User: The target is a Ragulator complex protein LAMTOR4 homolog from Anthozoa, and the binder is an antibody Fv.

Target: MAGSTYGLDKIAGVQGYLVVNPDGAVLASSGDLENDEKTAGVIVDMLQTASMIPLSGDSSHSLKRLSVHFGNFVLMATVTNQRIFIVKRPTTETE

Starting design: VH: EVQLVQSGAEVKKPGASVKVSCKASGYTIGLYAIYWVRQAPGQGLEWIGEINKLYGYINFNEKFKSRATLTVDTSTSTAYLELSSLRSEDTAVYYCARFSRGHYWGQGTLVTVSS VL: DIQMTQSPSSLSASVGDRVTITCKASQNVGGALAWFQQKPGKAPKGLIRSAKILLSGVPSRFSGSGSGTDFTLTISSLQPEDFATYYCQQSFDYPYTFGQGTKVEIK

Co-folded model of the target and the binder:
């Protein structure tokens, strides 16, 4: 399974995941996010928009992570190795 | 609507270079990867490489890496493939494409390499 | 390099037939598999992305299935406009590679 290849099934508290290429194609998925093309598309669109933020004083850094917090869960998207990893996990009740 | 329009057919001699253009309209070029694919006469499809300006990477099929250059000019909304040291086996139709959640292909550019 | 092998290389079918084309990857590609249709003298056209997702404007008679190494494109009821060559492509690891193609011809 592609998810086990990336080690995503070993993250504590994971309710689901997506592995997406930068163009929005779902490469792997599991759990609550199994084949969730809509969530993948929305997150990819959010990453594209966020990458347009003009960075004053430093032009060398690209967007690495985006967290979307809901009442009961968080979607965390990480951009690495030309892949986008989206993990759904429970909210930690800290705020 | 998204469109990819390529430059016209080229005839080249062995050892020359060719530069194929791919003009994008209907979206901001550079927000999506541009793929380059070729097809020799009567043959299948061969991936040459891709450029993703948003995330700052270029990947090549190793077969082409020493001879190919991919660029994107955002001011003209145009992507380019340049292939040097041409050989007769480089005769093919060259395509640009965008494979987001929609698939968009250029119309193709025939490059003929003959003496 | 990940090799993509299609079966059959060609087939003859009649309008209305159910057509199945398979694509086998030399290693696990997850769901990173697309299907394309190409008619002579034209650019390819995307049909399926992510192994199973129908692209916009593609008729519902087309469907994709599979994951890992074994993938299938199915045309449930072949129409006259479906006579073409079909390619699979993996986008799991570089270089991205295509299958050799399957030509679907009128019987």
């Amino acid at each position: 399974m592609a998810g086990s290849t990336y080690g995503l099934d070993k993250i504590a508290g994971v309710q689901g995941y997506l592995v997406v290429n930068p163009d929005g194609a779902v490469l792997a998925s599991s759990g609550d996010l199994e084949n969730d093309e809509k969530t993948a598309g929305v997150i990819v669109d959010m990453l594209q928009t966020a990458s347009m933020i003009p960075l004053s004083g430093d032009s060398s850094h690209s967007l690495k992570r985006l967290s979307v917090h809901f009442g009961n869960f968080v979607l965390m998207a990480t951009v690495t190795n030309q892949r986008i990893f989206i993990v759904k996990r429970p909210t930690t009740e800290t705020e | 609507e998204v469109q990819l329009v390529q430059s016209g057919a080229e005839v080249k001699k062995p050892g020359a270079s060719v530069k194929v253009s791919c003009k994008a309209s209907g979206y901001t070029i550079g927000l999506y990867a541009i793929y380059w694919v070729r097809q020799a006469p009567g043959q299948g499809l061969e991936w040459i490489g891709e450029i993703n300006k948003l995330y700052g990477y270029i990947n090549f099929n190793e077969k082409f890496k020493s001879r190919a250059t991919l660029t994107v000019d955002t001011s003209t909304s145009t992507a380019y493939l340049e292939l040097s040291s041409l050989r007769s086996e480089d005769t093919a139709v060259y395509y640009c494409a965008r494979f987001s959640r929609g698939h968009y292909w250029g119309q193709g550019t025939l490059v003929t390499v003959s003496s | 390099d990940i090799q993509m092998t299609q079966s059959p290389s060609s087939l003859s079918a009649s309008v209305g037939d159910r057509v199945t084309i398979t694509c086998k990857a030399s290693q696990n590609v997850g769901g990173a598999l697309a299907w394309f249709q190409q008619k002579p003298g034209k650019a390819p056209k995307g049909l399926i992305r992510s192994a199973k997702i129908l692209l916009s404007g593609v008729p519902s008679r087309f469907s994709g299935s599979g994951s890992g190494t074994d993938f299938t494109l199915t045309i449930s009821s072949l129409q006259p406009e479906d006579f073409a060559t079909y390619y699979c492509q993996q986008s799991f690891d570089y270089p991205y590679t295509f299958g050799q193609g399957t030509k679907v011809e009128i019987k």

How does the design sit?

Model: Every structure and outcome here is a computed prediction, not a laboratory measurement. Numbering is sequential along each chain; H: and L: mark the binder's heavy and light chains, and target residues have no prefix.

The heavy chain hydrogen-bonds to Asp23 and Gln82 in the target's loops and rests against helical Gln48 and Met52. The light chain meets Val26, Leu27, Glu37, Gln82 and Arg83.

User: L:Gly30, in CDR-L1, grazes Ala2 and Leu27. Does L:G30E bind more tightly or more loosely?

Model: More loosely, by prediction. The glutamate lies against Ala2, which may not repay the loss of glycine's flexibility.

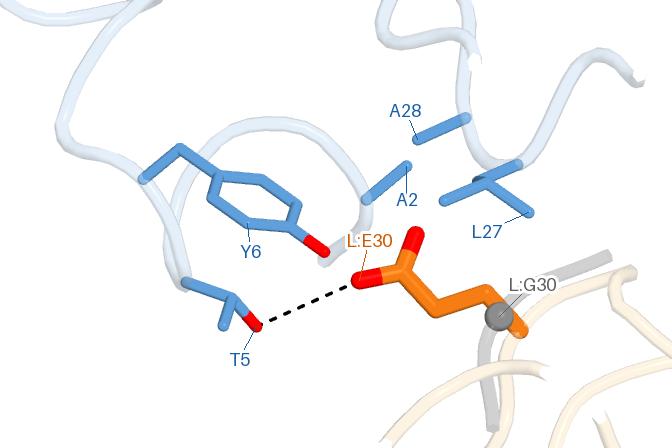
L:G30E, with the old residue gray, the new one orange, and target residues including Ala2 and Leu27 blue. In every panel, a dashed line is a polar contact in that particular model; the discussion ignores those that don't recur across predictions.

User: L:Ile53, in CDR-L2, rests on Glu37. Is L:I53M an improvement or a regression?

Model: Neither; predicted binding is on par, so isoleucine stays. Methionine makes the same contact, suggesting either side chain serves. Elsewhere, H:Glu50 comes near the similarly charged Asp23.

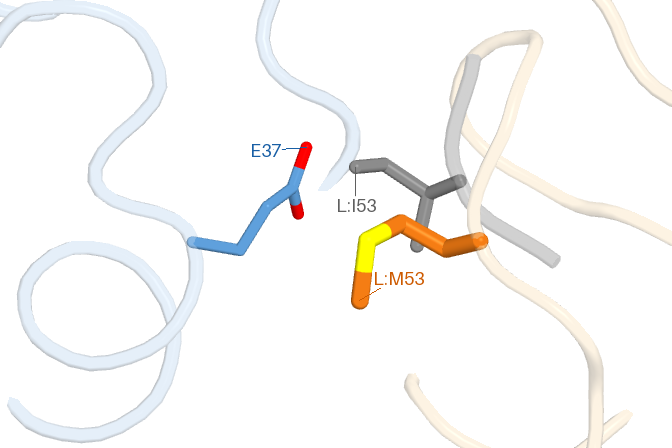
L:I53M beside Glu37.

User: In CDR-L3, L:Phe92 hydrogen-bonds to Arg83 through its backbone, and L:Tyr96 brushes Arg83. Does binding get worse or better with L:F92I plus L:Y96W?

Model: Far worse, the prediction says. No reliable pose emerges. The changed shapes may disturb the loop, but neither mutation can be blamed alone.

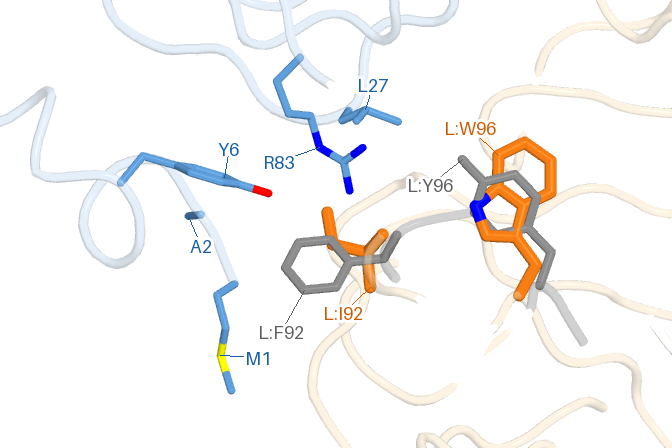
L:F92I and L:Y96W with Tyr6, Leu27 and Arg83.

User: Back at L:Gly30, beside Ala2 and Leu27, what is the verdict on L:G30K?

Model: Unfavourable; predicted binding goes down, although lysine reaches Leu27. Both charges fare worse, so the position probably favours glycine's smallness or flexibility.

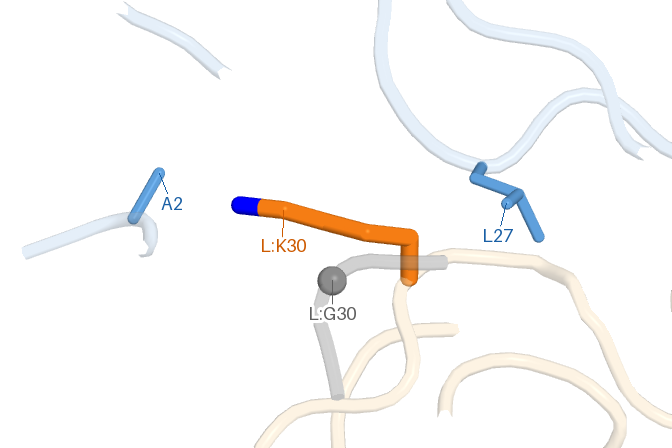
L:G30K with Ala2 and Leu27.

User: H:Leu31, in CDR-H1, touches Met52 and bonds to Gln48 through its backbone. L:Ser50, in CDR-L2, hydrogen-bonds to Glu37 and Val26's backbone. With H:L31I and L:S50F, is binding predicted to drop?

Model: Yes, it is predicted to drop steeply, and the binder's placement becomes uncertain. Phenylalanine may crowd serine's polar site, though isoleucine could also contribute.

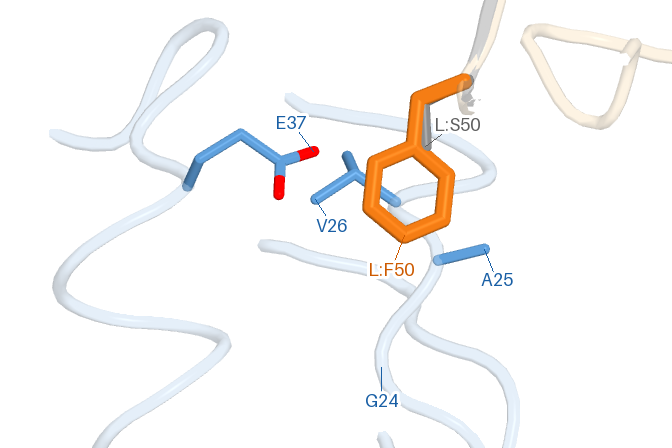
L:S50F laid onto the earlier design's pose, with Gly24, Ala25, Val26 and Glu37.

User: H:Tyr35 hydrogen-bonds to Asp23. Does H:Y35F, with L:S50N at that same serine, bind more tightly or more loosely?

Model: Neither; modelled binding is about the same, and neither is kept. Phenylalanine still touches Asp23, while asparagine bonds to Glu37 and Gly24's backbone. The tyrosine hydroxyl looks dispensable, unless asparagine compensates.

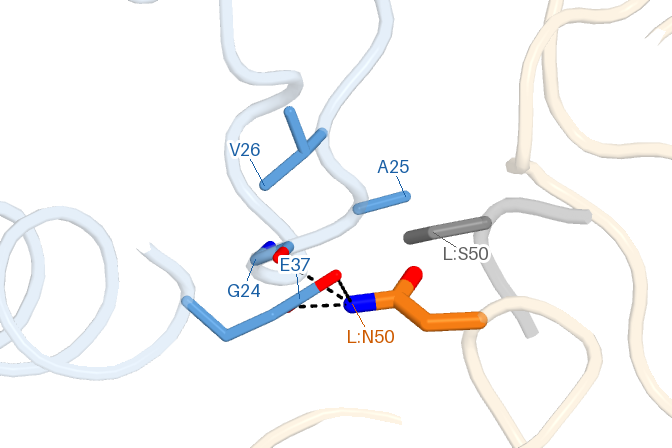
L:S50N with Gly24, Ala25, Val26 and Glu37.

User: H:Arg101, in CDR-H3, touches Gly41 and forms a salt bridge with Asp45. L:Tyr94, in CDR-L3, lies against Gln82 and hydrogen-bonds to it. Is H:R101V plus L:Y94V an improvement or a regression?

Model: Neither; this mutant is predicted to be on par and is set aside. Those contacts vanish, and H:Val101 only skims Asp23. Either they matter little, or one mutation offsets the other.

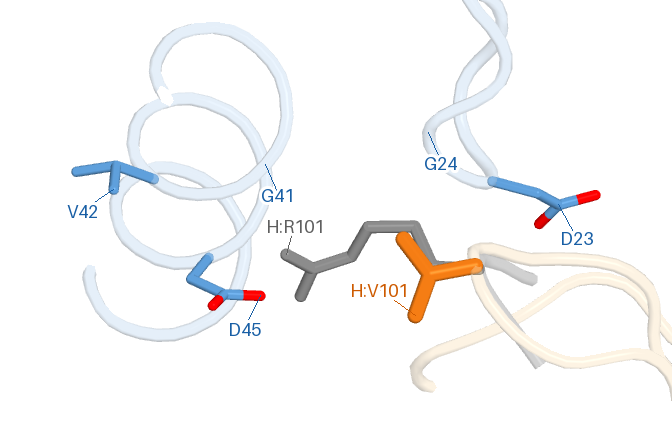
H:R101V with Asp23, Gly41 and Asp45.

User: Does binding get worse or better with L:Y94T alone, replacing that tyrosine on Gln82?

Model: Better, by prediction, making this the best design so far. Threonine has no lasting target contact, so contacts don't explain the gain. A smaller residue may let the loop settle.

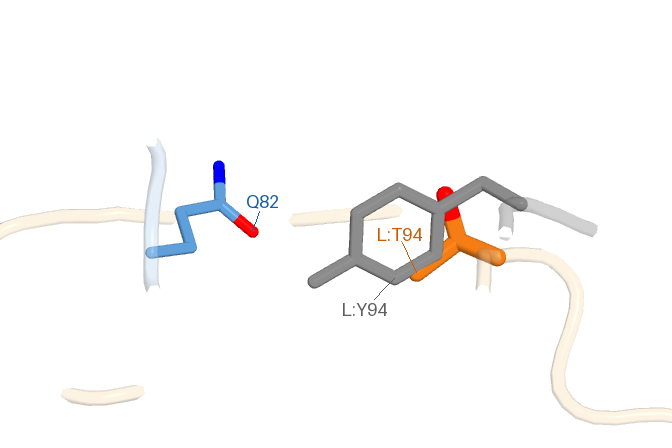
L:Y94T near Gln82.

User: What is the verdict on L:F92Y, where phenylalanine's backbone bonds to Arg83?

Model: Neutral; computed binding is flat, and phenylalanine stays. Tyrosine preserves the bond and leans on Leu27, so its hydroxyl seems tolerated without adding much.

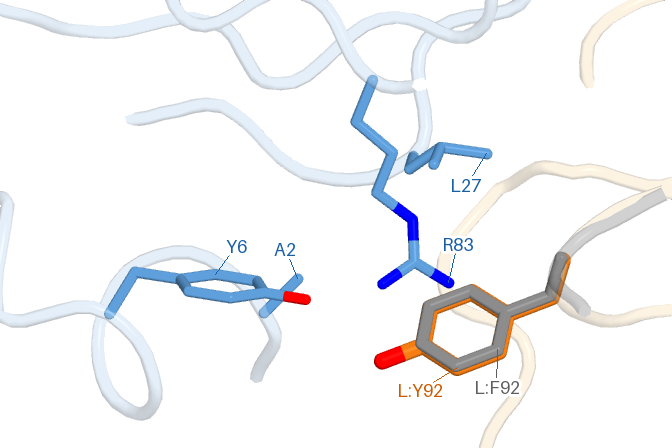
L:F92Y with Ala2, Tyr6, Leu27 and Arg83.

User: H:Phe99 and H:Ser100, in CDR-H3, hardly reach Asp23. Assume H:F99R and H:S100G are introduced. Is binding predicted to drop?

Model: No, it is predicted to rise, and both carry forward. Arginine settles against Asp23, while glycine remains marginal. The pose shifts: L:Gly31 gains a backbone-to-backbone hydrogen bond with Val26, H:Tyr57 leaves Pro22, and L:Arg49 loses its salt bridge to Glu37. Positive charge near Asp23 and a more flexible loop could each help.

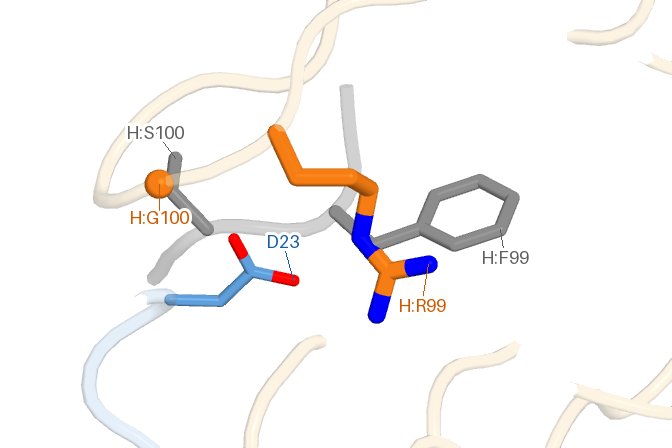
H:F99R and H:S100G beside Asp23.

User: L:Ser50 now only brushes Gly24, Ala25 and Glu37, and H:Gly30, in CDR-H1, has no stable contact. Does H:G30S with L:S50H bind more tightly or more loosely?

Model: More tightly, by prediction, so both join the best design so far. Histidine lies against Gly24 and Ala25 and hydrogen-bonds to the backbones of Asp23 and Ala25. H:Arg99 gains a salt bridge to Asp23 as H:Tyr35 loses its bond there. Histidine's reach may suit the shifted pose, though H:Ser30, still without steady contact, could help indirectly.

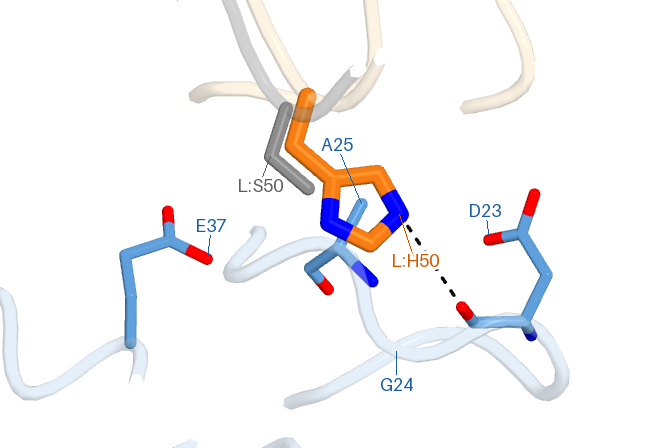
L:S50H with Asp23, Gly24, Ala25 and Glu37.

User: H:Tyr57, in CDR-H2, rests on Gln82, and L:Ser91, in CDR-L3, hydrogen-bonds to Asn21. Is H:Y57H plus L:S91N an improvement or a regression?

Model: A large predicted regression. Asparagine keeps the Asn21 bonds and also bonds to Asp23, but histidine moves to Asn81, and H:Asn59 loses its hydrogen bond to Gln82. Releasing Gln82 may be the cost, though the mutations' effects aren't separated.

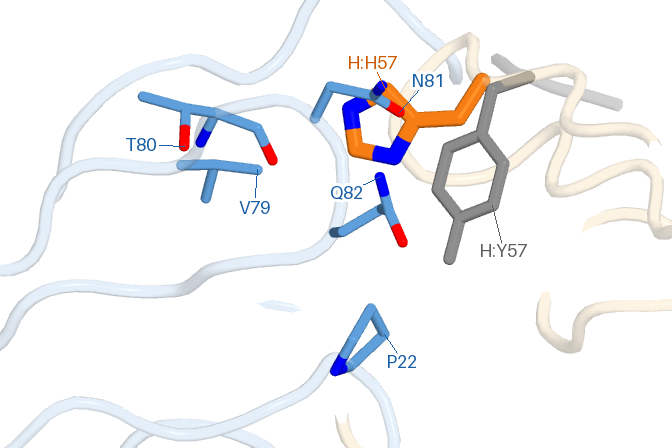
H:Y57H with Pro22, Asn81 and Gln82.

User: H:Tyr55, in CDR-H2, nestles against Pro22, Val79 and Ile84, while H:Gly100 grazes Asp23. Does binding get worse or better with H:Y55F and H:G100Y?

Model: It is expected to get far worse. Phenylalanine keeps the packing, and H:Tyr100 touches Asp23, Val44 and Gln48 and hydrogen-bonds to Asp45, so contacts don't explain the fall. Glycine's flexibility or the H:Tyr55 hydroxyl may matter.

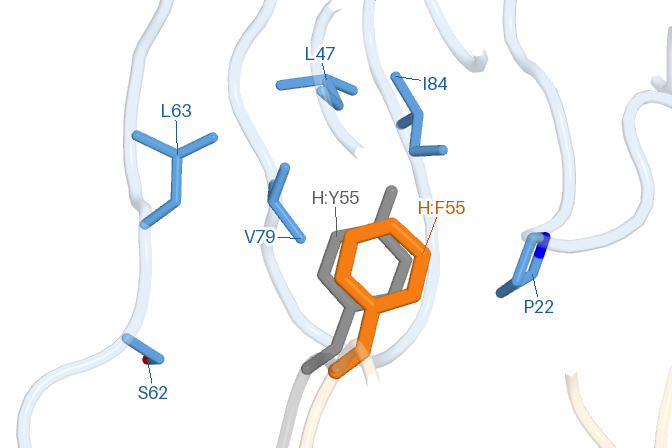
H:Y55F with Pro22, Val79 and Ile84.

User: H:Tyr35 now only skims Asp23. What is the verdict on H:Y35K?

Model: Neutral; predicted binding is flat, so tyrosine stays. Lysine forms a salt bridge with Asp23 while H:Arg99 loses its own, probably just exchanging partners. A new bridge from L:Asp93 to Arg83 brings no evident gain.

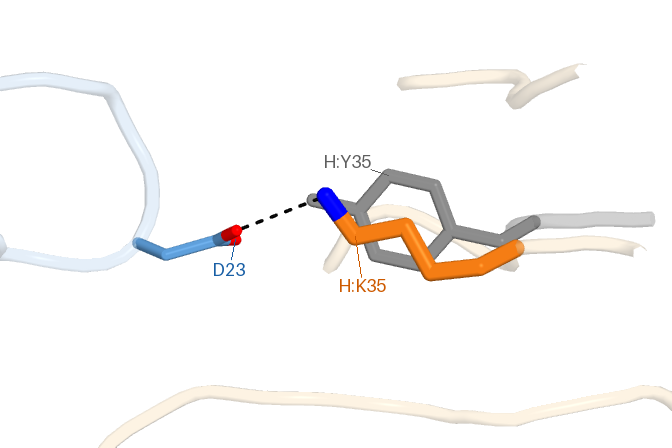
H:Y35K beside Asp23.

User: H:Tyr57 touches Gln82, and L:His50 holds the backbone of Asp23 and Ala25. With H:Y57F and L:H50S, is binding predicted to drop?

Model: No, it is predicted to stay level, and neither is adopted. Serine loses histidine's bonds, while phenylalanine touches both Pro22 and Gln82. That packing may compensate, or histidine may matter less than its contacts suggest.

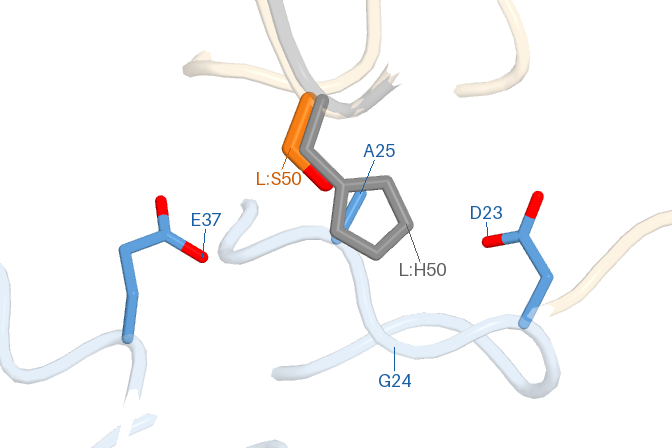
L:H50S with Asp23, Gly24, Ala25 and Glu37.

User: H:Leu54, in CDR-H2, leans on Gln48, and L:Gly30 brushes Val26 and Leu27. Does H:L54K with L:G30Q bind more tightly or more loosely?

Model: Far more loosely, by prediction, with no dependable pose. That fits the earlier replacements of L:Gly30, though putting a charge where leucine packs could also hurt.

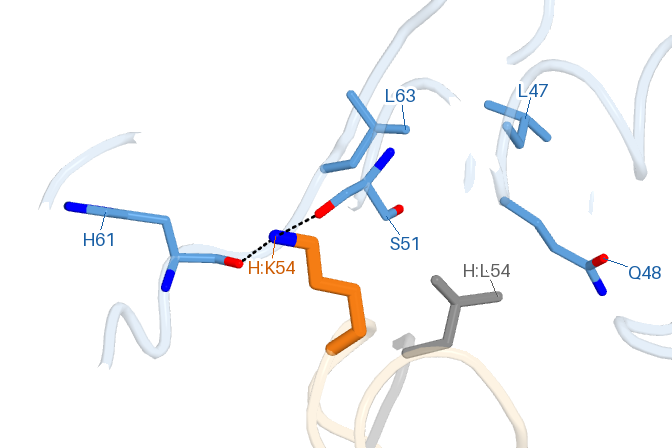
H:L54K with Leu47, Gln48 and Ser51.

User: Which design is best overall?

Model: The one carrying H:G30S, H:F99R, H:S100G, L:S50H and L:Y94T. It is predicted to bind far better than the start, with a confidently modelled interface.

Final design: VH: EVQLVQSGAEVKKPGASVKVSCKASGYTISLYAIYWVRQAPGQGLEWIGEINKLYGYINFNEKFKSRATLTVDTSTSTAYLELSSLRSEDTAVYYCARRGRGHYWGQGTLVTVSS VL: DIQMTQSPSSLSASVGDRVTITCKASQNVGGALAWFQQKPGKAPKGLIRHAKILLSGVPSRFSGSGSGTDFTLTISSLQPEDFATYYCQQSFDTPYTFGQGTKVEIK

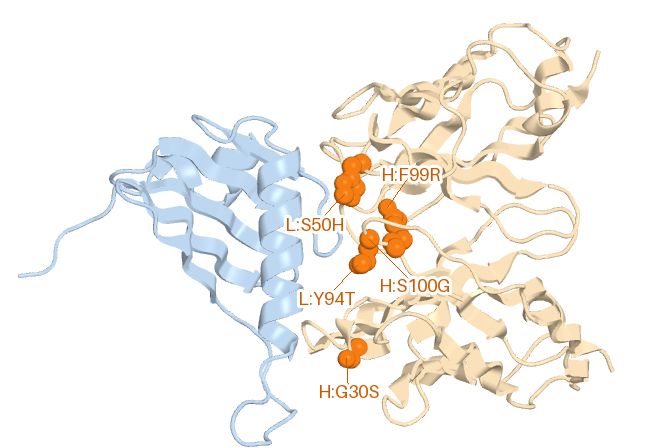
The final complex, with the target pale blue, the binder pale orange, and side chains that differ from the start as orange spheres.

User: What does this target want from a binder?

Model: The predictions favour polar partners along the stretch from Asn21 to Val26: a positive side chain at Asp23, supplied by H:Arg99, and hydrogen bonds from L:Ser91, L:His50 and the L:Gly31 backbone. Further positive charge at Asp23 adds nothing evident, and neither L:His50 nor the H:Arg101 bridge to Asp45 is shown to be essential.

Around that stretch, they favour aromatic and hydrophobic packing: H:Tyr55 on Pro22, Val79 and Ile84; H:Leu31, H:Tyr32 and H:Leu54 along the helix bearing Gln48 and Met52; and phenylalanine or tyrosine at L:92 by Leu27 and Arg83. Gln82 is held by the H:Tyr57 ring and polar H:Asn59, while threonine is preferred to tyrosine at L:94.

They disfavour replacing L:Gly30. Less certainly, because these mutations come paired, they argue against bulk at H:100, phenylalanine at L:50, lysine at H:54, histidine at H:57, and reshaping L:92 and L:96 together.